The target was a sigma-70 family RNA polymerase sigma factor from Microbacteriaceae.

Target sequence: MSEALTSVTEPGKTVQARAEEVIRREAPALLAYFERRTPPSDAPDLLGETLLVAWRRAASLPADDQAARMWLFGVARRVLSTYRRGNIRRQALVERLRVERAAAPTPSPYDSELSLALAELAPIDSEIIRLLHWDGFTLLEIAQHLGRPAGTIRSRYSRARTALRARLE

Starting binder sequence: NEKKEKLEKLIEKLKKKFKKRGMEAIFEILNQTYISVFAKASDEEEAKKRLKKIIPFFERLLKELEKEDQ

In silico complex, binder last:
């Protein structure tokens, strides 16, 4: 019956309808990605920035679902990079003004043993671990995402995994 | 209270701007994310802190959309 109503079933979905579908599907994973890398109160803003970029560039969204997911995480990575550059600048200013402020950030004394061990790895190694084990990336996808040779990513992952096991034992 | 009323007015304006652009679904996702983060606040002080961050973000967004309308 919906064929008569399917002026909306014209060939293919609109670019907008496709983008909405992908964004709605991937938004929970993108939020979790930011929550693992930023204070919880900042994650929704970063998600919002990511989704707006994706919507404005919806014509560039790949047709394949997995490629579209990778494209979105590429946008998220760029949004996070910009956020971190602004945060580094703010941190430097706070350091210069610190003598005027009483508050100092204090890491939680109950951070998990795993979180502490990850913090000891080189930044790229801890990111490989996060992308693989929490964000659902394969090592090949991680290489593509980070713009590094696949062999390099495999080698770094193997060493990082060994180092984590040694640290946690 | 004043901040809750201000936020409601911002949301209404943003909803119109997003609807005009065919982006209503995106705004709904953002709004649901905001509600989720607000609901996770452990107490009223944390909720106020989170509210103070959302309002400037929504204000900036509204300004950007208004600029596109010129």
């Amino acid at each position: 019956m919906s064929e008569a109503l399917t002026s909306v079933t014209e060939p293919g979905k609109t670019v907008q309808a496709r983008a909405e579908e992908v964004i709605r599907r991937e938004a929970p994973a993108l939020l979790a990605y930011f929550e693992r890398r930023t204070p919880p109160s900042d994650a929704p803003d970063l998600l919002g920035e990511t989704l707006l970029v994706a919507w404005r560039r919806a014509a560039s969204l790949p047709a394949d679902d997995q490629a579209a997911r990778m494209w979105l995480f590429g946008v998220a990575r760029r949004v996070l990079s910009t956020y971190r550059r602004g945060n580094i600048r703010r941190q430097a200013l706070v350091e210069r003004l610190r003598v005027e402020r009483a508050a100092a950030p204090t890491p939680s004394p109950y951070d998990s043993e795993l979180s502490l061990a990850l913090a000891e790895l080189a930044p790229i190694d801890s990111e490989i671990i996060r992308l693989l084990h929490w964000d659902g990336f394969t090592l090949l996808e991680i290489a593509q995402h980070l713009g590094r040779p696949a062999g390099t990513i495999r080698s770094r992952y193997s060493r990082a995994r060994t180092a984590l096991r040694a640290r946690l034992e | 209270n004043e901040k809750k009323e201000k936020l409601e007015k911002l949301i209404e304006k943003l909803k119109k701007k997003f609807k005009k652009r065919g982006m209503e679904a995106i705004f709904e996702i953002l709004n649901q994310t905001y509600i989720s983060v607000f609901a996770k606040a452990s107490d009223e002080e944390e909720a106020k802190k989170r509210l103070k961050k959302i309002i400037p973000f929504f204000e900036r967004l509204l300004k950007e959309l208004e600029k596109e309308d010129q």

All structures and binding outcomes below were predicted by computation, and none was measured in an assay.

## Candidate 1

The starting binder, the first baseline, received two swaps in helix 3: lysine 53 to arginine and glutamate 68 to proline. Lys53 had hydrogen-bonded to target Ser41 and formed a salt bridge with Asp42, while Glu68 had paired with target Arg56. Predicted affinity was essentially unchanged, and the baseline stood. Arg53 bridged to target Asp42 and Asp45, and Pro68 made no stable contact. The swaps may have offset each other, or both may have mattered little.

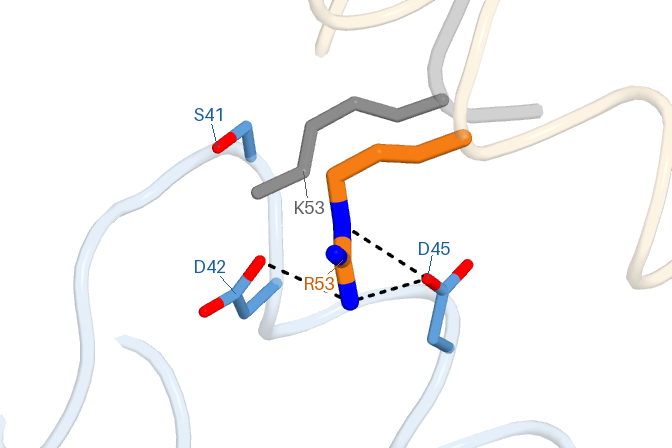
Lysine 53 to arginine beside target Ser41, Asp42 and Asp45, with the old side chain gray, the new one orange and target residues blue. These views use one predicted model apiece and draw its polar contacts as dashes; some don't hold up in repeat predictions, and the text doesn't count them.

## Candidate 2

In binder helix 2, threonine 33 was changed to alanine and valine 37 to asparagine. Thr33 had rested against target Leu31, Pro44 and Leu47, and Val37 against Pro44. Predicted affinity was higher, making this the new baseline. Ala33 only grazed its neighbors, while Asn37 kept the Pro44 contact and hydrogen-bonded to the backbone of target Pro40. Either that bond or the removal of a hydroxyl from a nonpolar patch could have helped.

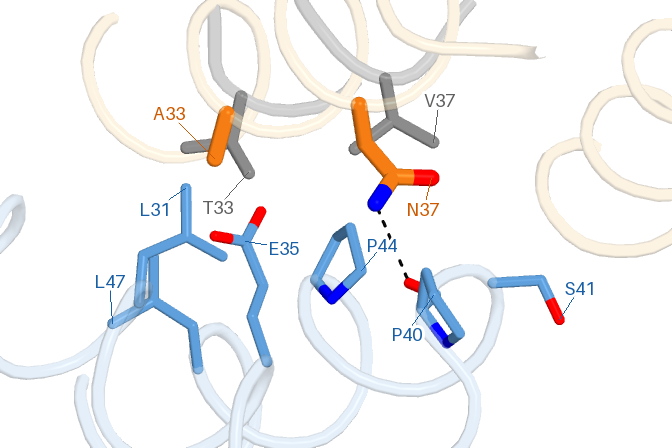
Valine 37 to asparagine and threonine 33 to alanine, near target Leu31, Pro40, Pro44 and Leu47.

## Candidate 3

This candidate changed binder isoleucine 26 to valine and asparagine 37 to glycine. Ile26 had lain against target Trp55, and Asn37 had engaged Pro40 and Pro44. The pair lowered predicted affinity and was dropped. Val26 met target Glu20, Ile23 and Leu51 instead, and Gly37 lost steady contact. Binder Tyr34 gained a hydrogen bond to the backbone of target Asp45, apparently too little to offset the shorter side chains or glycine's tendency to loosen a helix.

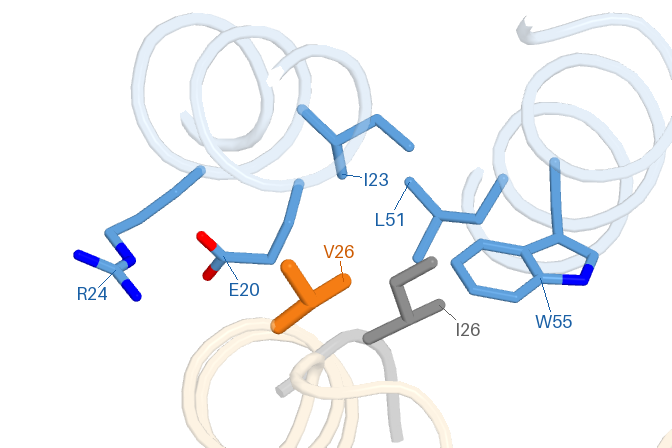
Isoleucine 26 to valine among target Glu20, Ile23, Leu51 and Trp55.

## Candidate 4

Binder helix 3 took phenylalanine 57 to tryptophan and glutamate 64 to methionine. Phe57 had brushed target Asp45 and Glu49, and Glu64 had formed a salt bridge with target Arg56. Predicted affinity stayed about level, so neither swap was kept. Trp57 settled against Asp45, while Met64 scarcely reached Arg56. The larger ring may have compensated for the lost charge pair.

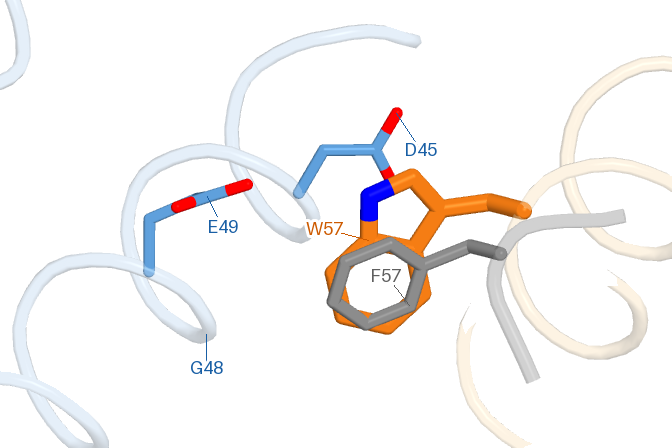
Phenylalanine 57 to tryptophan beside target Asp45, Gly48 and Glu49.

## Candidate 5

The only swap was arginine 50 to phenylalanine, in binder helix 3, where the arginine had leaned on target Ser41. Predicted affinity was lower, and Arg50 stayed. Phe50 also touched Ser41, so the contacts did not explain the loss. A positive charge may suit this spot because the target's Asp42 lies nearby.

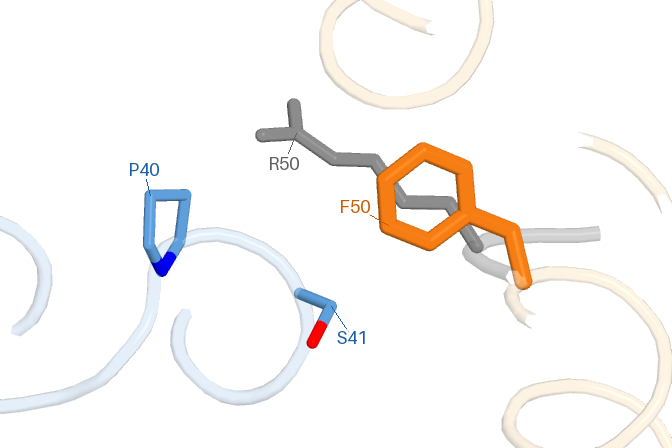
Arginine 50 to phenylalanine near target Pro40 and Ser41.

## Candidate 6

Early in binder helix 2, methionine 23 became proline and alanine 25 became glutamate. Met23 had packed against target Trp55, and Ala25 against Glu20. Predicted affinity was much lower, and the pair was discarded. The binder could no longer be placed reliably on the target. Proline may have distorted the helix or given up the tryptophan contact, and glutamate may have been repelled by Glu20.

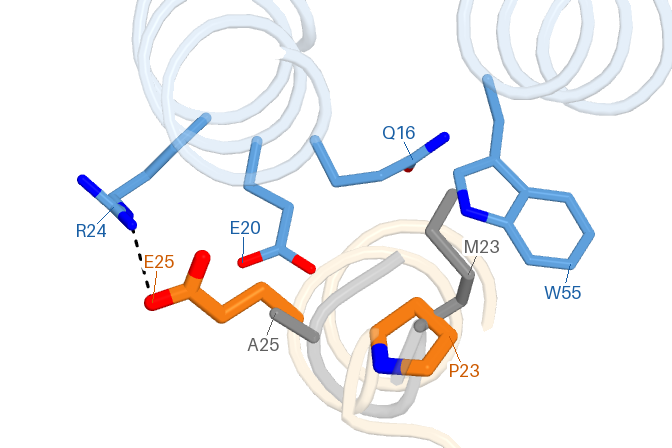
Alanine 25 to glutamate and methionine 23 to proline, with target Gln16, Glu20, Arg24 and Trp55.

## Candidate 7

Binder asparagine 37, which bonded to the backbone of target Pro40 and touched Pro44, was returned to valine. Predicted affinity held roughly steady, and the baseline kept Asn37. Val37 retained only the Pro44 contact. The hydrogen bond therefore seemed dispensable, pointing to Ala33 as the likelier source of the gain in candidate 2.

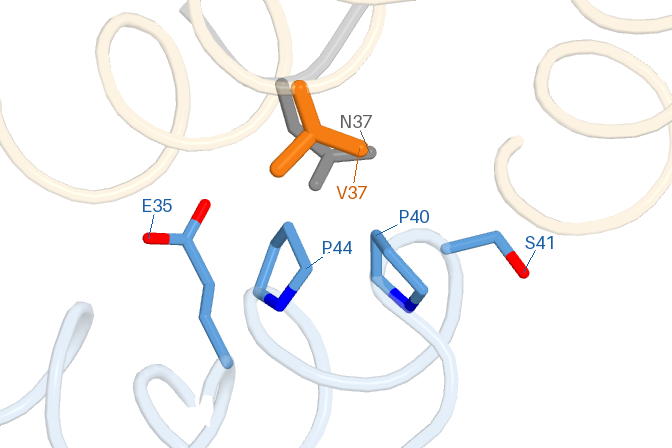
Asparagine 37 to valine near target Glu35, Pro40, Ser41 and Pro44.

## Candidate 8

The swaps were phenylalanine 27 to leucine in binder helix 2 and leucine 61 to valine in helix 3. Phe27 had no lasting target contact, whereas Leu61 sat against target Leu52. The result was a higher predicted affinity, and both entered the baseline. Leu27 likewise stayed off the target, Val61 kept the Leu52 contact, and binder Glu28 gained a salt bridge with target Arg24. The smaller side chains may have let the helices settle differently, though neither was tested alone.

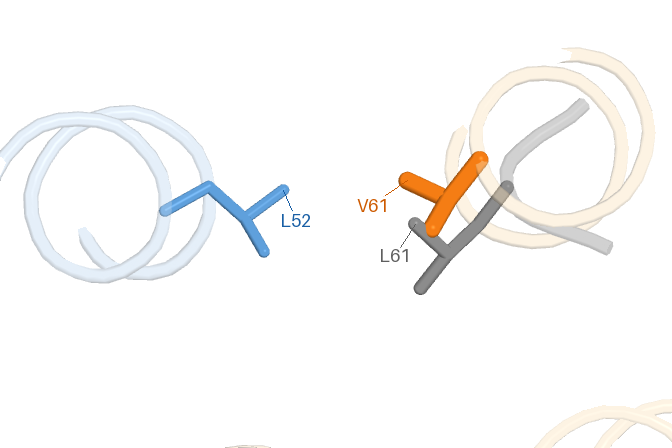
Leucine 61 to valine beside target Leu52.

## Candidate 9

Glycine 22 to aspartate, in the binder loop before helix 2, was combined with glutamate 68 to isoleucine. Gly22 had skimmed target Trp55, and Glu68 had paired with Arg56. Predicted affinity came out lower, leaving the baseline in place. Asp22 still only skimmed Trp55, Ile68 made no steady contact, and binder Glu64 also lost its bridge to Arg56. Since Glu68 had been replaced without net cost in candidate 1, the loss of Glu64's bridge or of a flexible loop glycine may have mattered more.

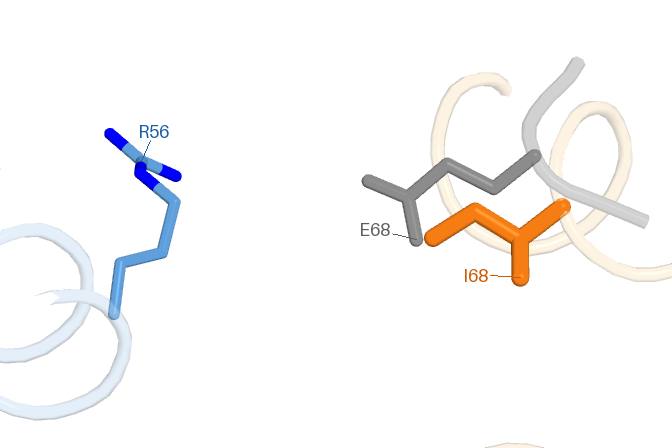
Glutamate 68 to isoleucine near target Arg56.

## Candidate 10

In binder helix 3, arginine 50 was swapped to tyrosine and arginine 60 to asparagine. The former had touched target Ser41, and the latter had formed a salt bridge with Glu49. This candidate had a much lower predicted affinity and was set aside. Tyr50 still met Ser41, but Asn60 had no stable partner. Binder Ala33 also lost target Leu31, and Asn37 its bond to Pro40. Removing positive charge opposite an acidic surface probably weakened the wider fit.

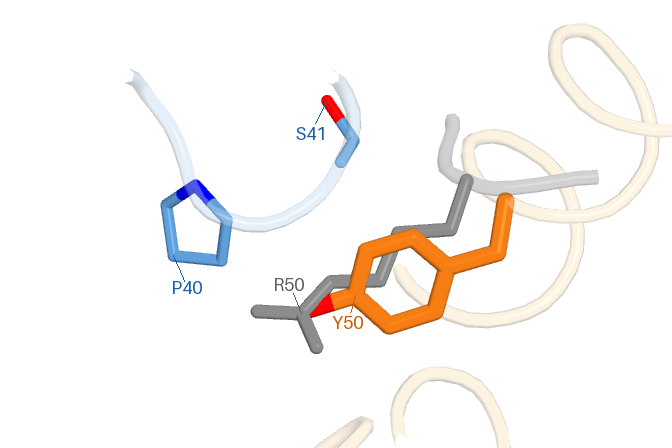
Arginine 50 to tyrosine near target Pro40 and Ser41.

## Candidate 11

Binder alanine 25, which lay against target Glu20, was changed to glutamate on its own. Predicted affinity fell, so Ala25 remained. Glu25 formed a salt bridge with target Arg24, but binder Glu28 lost its own, and the new carboxylate sat close to the like-charged Glu20. Although binder Ile26 gained contact with target Ile23, the swap seemed mainly to trade one bridge for another while adding repulsion.

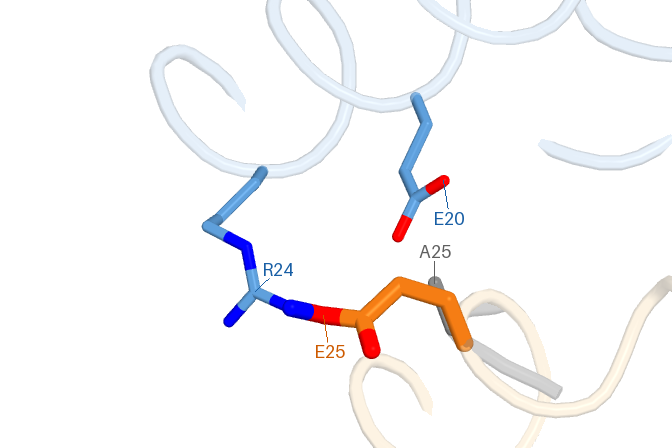
Alanine 25 to glutamate beside target Glu20 and Arg24.

## Candidate 12

This candidate carried arginine 60 to glutamine and glutamate 68 to aspartate. These binder residues had formed salt bridges with target Glu49 and Arg56, respectively. Predicted affinity was lower, and neither swap was adopted. Both bridges disappeared, presumably because glutamine lacks charge and aspartate has less reach. Candidates 1 and 10 made Arg60 the likelier cause, without isolating it.

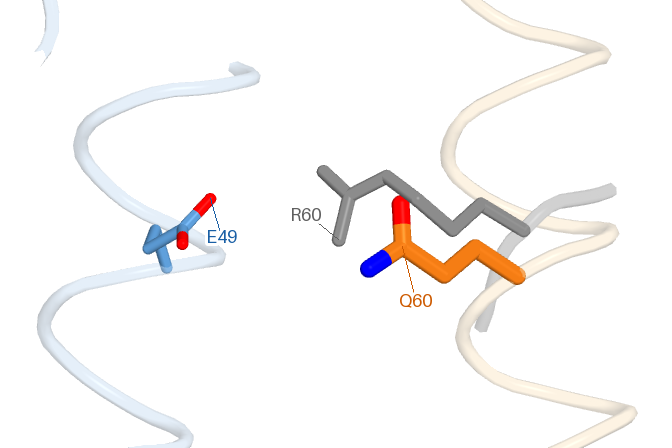
Arginine 60 to glutamine near target Glu49.

## Candidate 13

Binder methionine 23 was changed to lysine and arginine 50 to methionine. They had contacted target Trp55 and Ser41, respectively. A much lower predicted affinity ruled the pair out. Both new residues kept those partners, but binder Phe57 lost its packing against target Asp45. A charged lysine may be a poorer cover for Trp55 than methionine, and position 50 had again lost its positive charge.

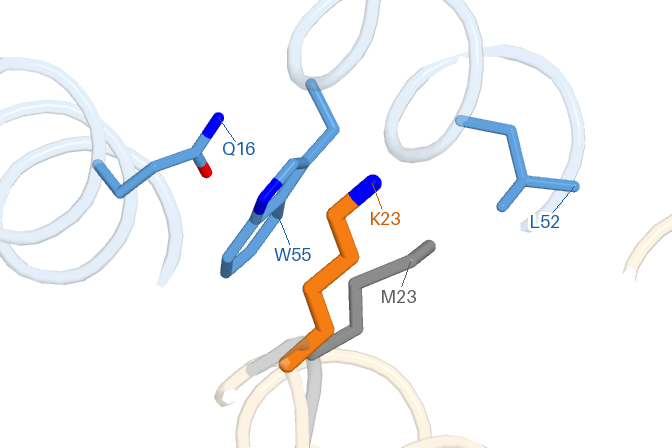
Methionine 23 to lysine with target Gln16, Leu52 and Trp55.

## Candidate 14

Isoleucine 54, a residue of binder helix 3 with no steady target contact, was swapped to arginine. Predicted affinity was higher, and Arg54 joined the baseline. It made only glancing contact with target Asp45, with no salt bridge. Longer-range attraction to this acidic stretch was a plausible reason for the gain.

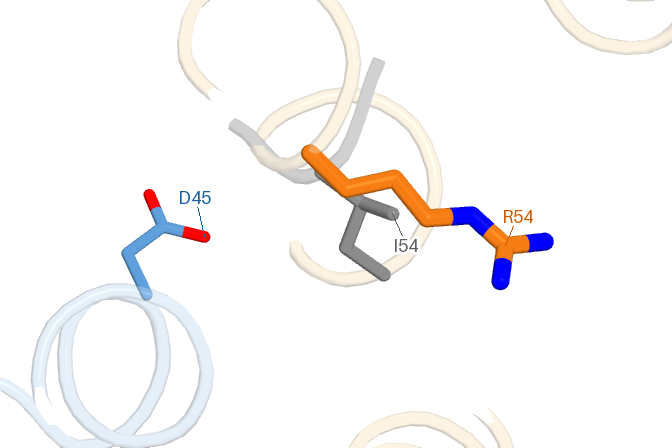
Isoleucine 54 to arginine near target Asp45.

## Candidate 15

The swaps were arginine 21 to isoleucine in binder helix 1 and isoleucine 26 to aspartate in helix 2. Arg21 had grazed target Trp55, while Ile26 had packed against Leu51 and Trp55. Predicted affinity dropped sharply, and the baseline was retained. No dependable binding arrangement emerged. Placing a carboxylate against a hydrophobic patch was the likelier cause, although the swap at 21 may have contributed.

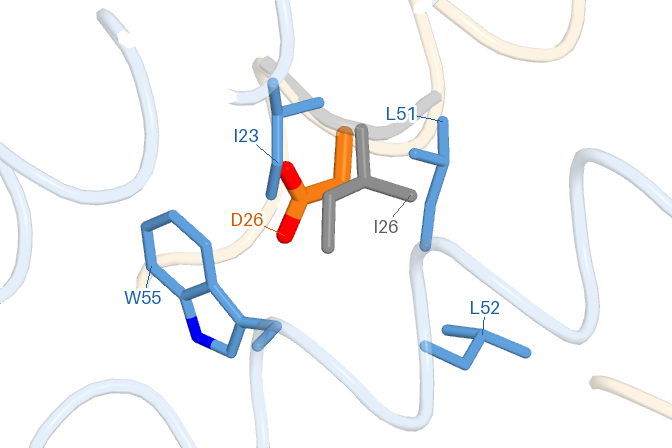
Isoleucine 26 to aspartate, overlaid on the baseline's pose, with target Ile23, Leu51, Leu52 and Trp55.

## Candidate 16

Binder helix 2 received isoleucine 26 to valine and alanine 33 to lysine. Ile26 had rested on target Leu51 and Trp55, and Ala33 on Leu31. Predicted affinity was far lower, and both swaps were rejected. The binder's position on the target was left uncertain. Val26 had still allowed a defined interface in candidate 3, suggesting that a long, charged lysine fitted poorly in the nonpolar space at 33.

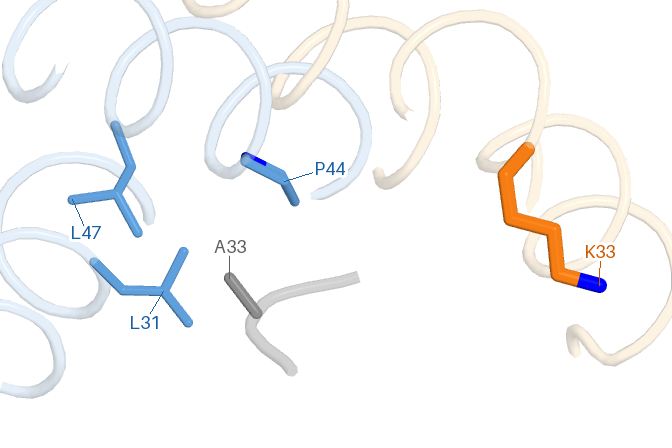
Alanine 33 to lysine, overlaid on the baseline's pose, with target Leu31, Pro44 and Leu47.

## Candidate 17

Phenylalanine 18 to alanine, in binder helix 1, was paired with lysine 53 to serine. Phe18 had lightly touched target Leu52, and Lys53 had met Ser41 and bridged to Asp42. The pair gave a much lower predicted affinity and was not carried forward. Ala18 lost contact, and Ser53 merely brushed target Ser41 and Asp45. Binder Leu30 gained target Leu47, but Ile26 lost Leu51 and Val61 lost Leu52. The missing salt bridge and a loss of support from the phenylalanine ring could both have contributed.

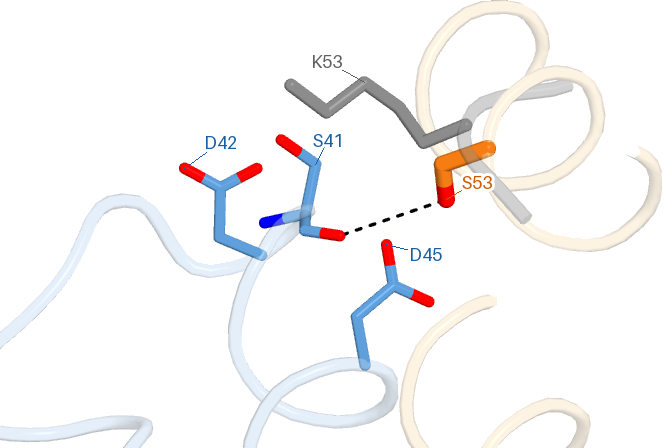
Lysine 53 to serine near target Ser41, Asp42 and Asp45.

## Candidate 18

Binder proline 56, in helix 3 and without stable target contact, was changed to serine. Predicted affinity rose, and this became the baseline. Ser56 also stayed clear of the target, but binder Ile29, Leu30 and Tyr34 gained packing against target Ala27, Leu47 and Asp45, respectively. Binder Ala33 lost target Leu31, and Lys40 lost a salt bridge with target Glu35. Removing a mid-helix proline probably let the helix regularize and the binder reseat.

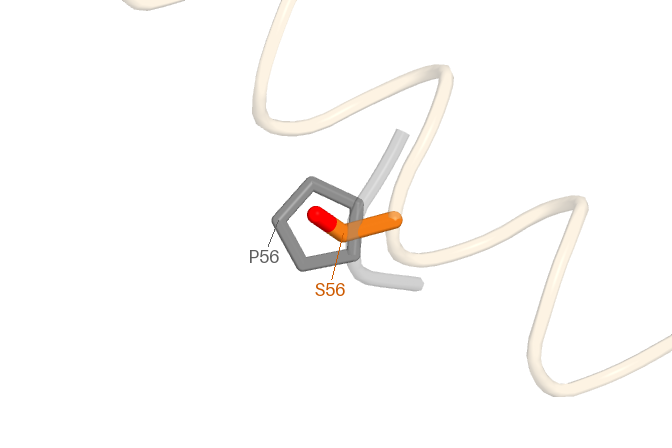
Proline 56 to serine, with no target residue close enough to be drawn.

## The resulting design

Candidate 18 was the best design, with a confidently modelled interface and a much higher predicted affinity than the start. It carried Leu27, Ala33, Asn37, Arg54, Ser56 and Val61.

Final binder sequence: NEKKEKLEKLIEKLKKKFKKRGMEAILEILNQAYISNFAKASDEEEAKKRLKKRISFFERVLKELEKEDQ

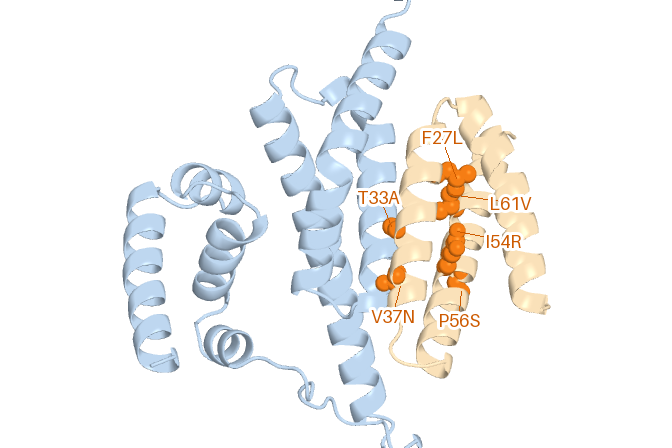
The final complex, with the target pale blue, the binder pale orange and side chains that differ from the start as orange spheres.

## What the predictions favored

The predictions favored nonpolar side chains along binder helix 2: Met23 on target Trp55, Ile26 on Leu51 and Trp55, Ile29 on the patch around Ile23 and Ala27, and Leu30 on Leu47 and Gly48. Small residues suited binder positions 25 and 33. Binder Glu28 paired with target Arg24 and Tyr34 hydrogen-bonded to Asp45, while either asparagine or valine at 37 covered target Pro44.

Along helix 3, they favored positive charge facing the target's acidic Asp42, Asp45 and Glu49, supplied by binder Arg50, Lys53, Arg54 and Arg60. Only positions 50 and 54 were tested singly. An aromatic residue at 57 lay against this stretch, and Val61 covered target Leu52. Salt bridges to target Arg56 were absent from the final interface.

The predictions argued against glutamate at binder position 25, proline at 56 and removal of the basic residues from helix 3. On the weaker evidence of paired swaps, they also disfavored charged side chains at 23, 26 and 33, where the target presented a largely hydrophobic surface.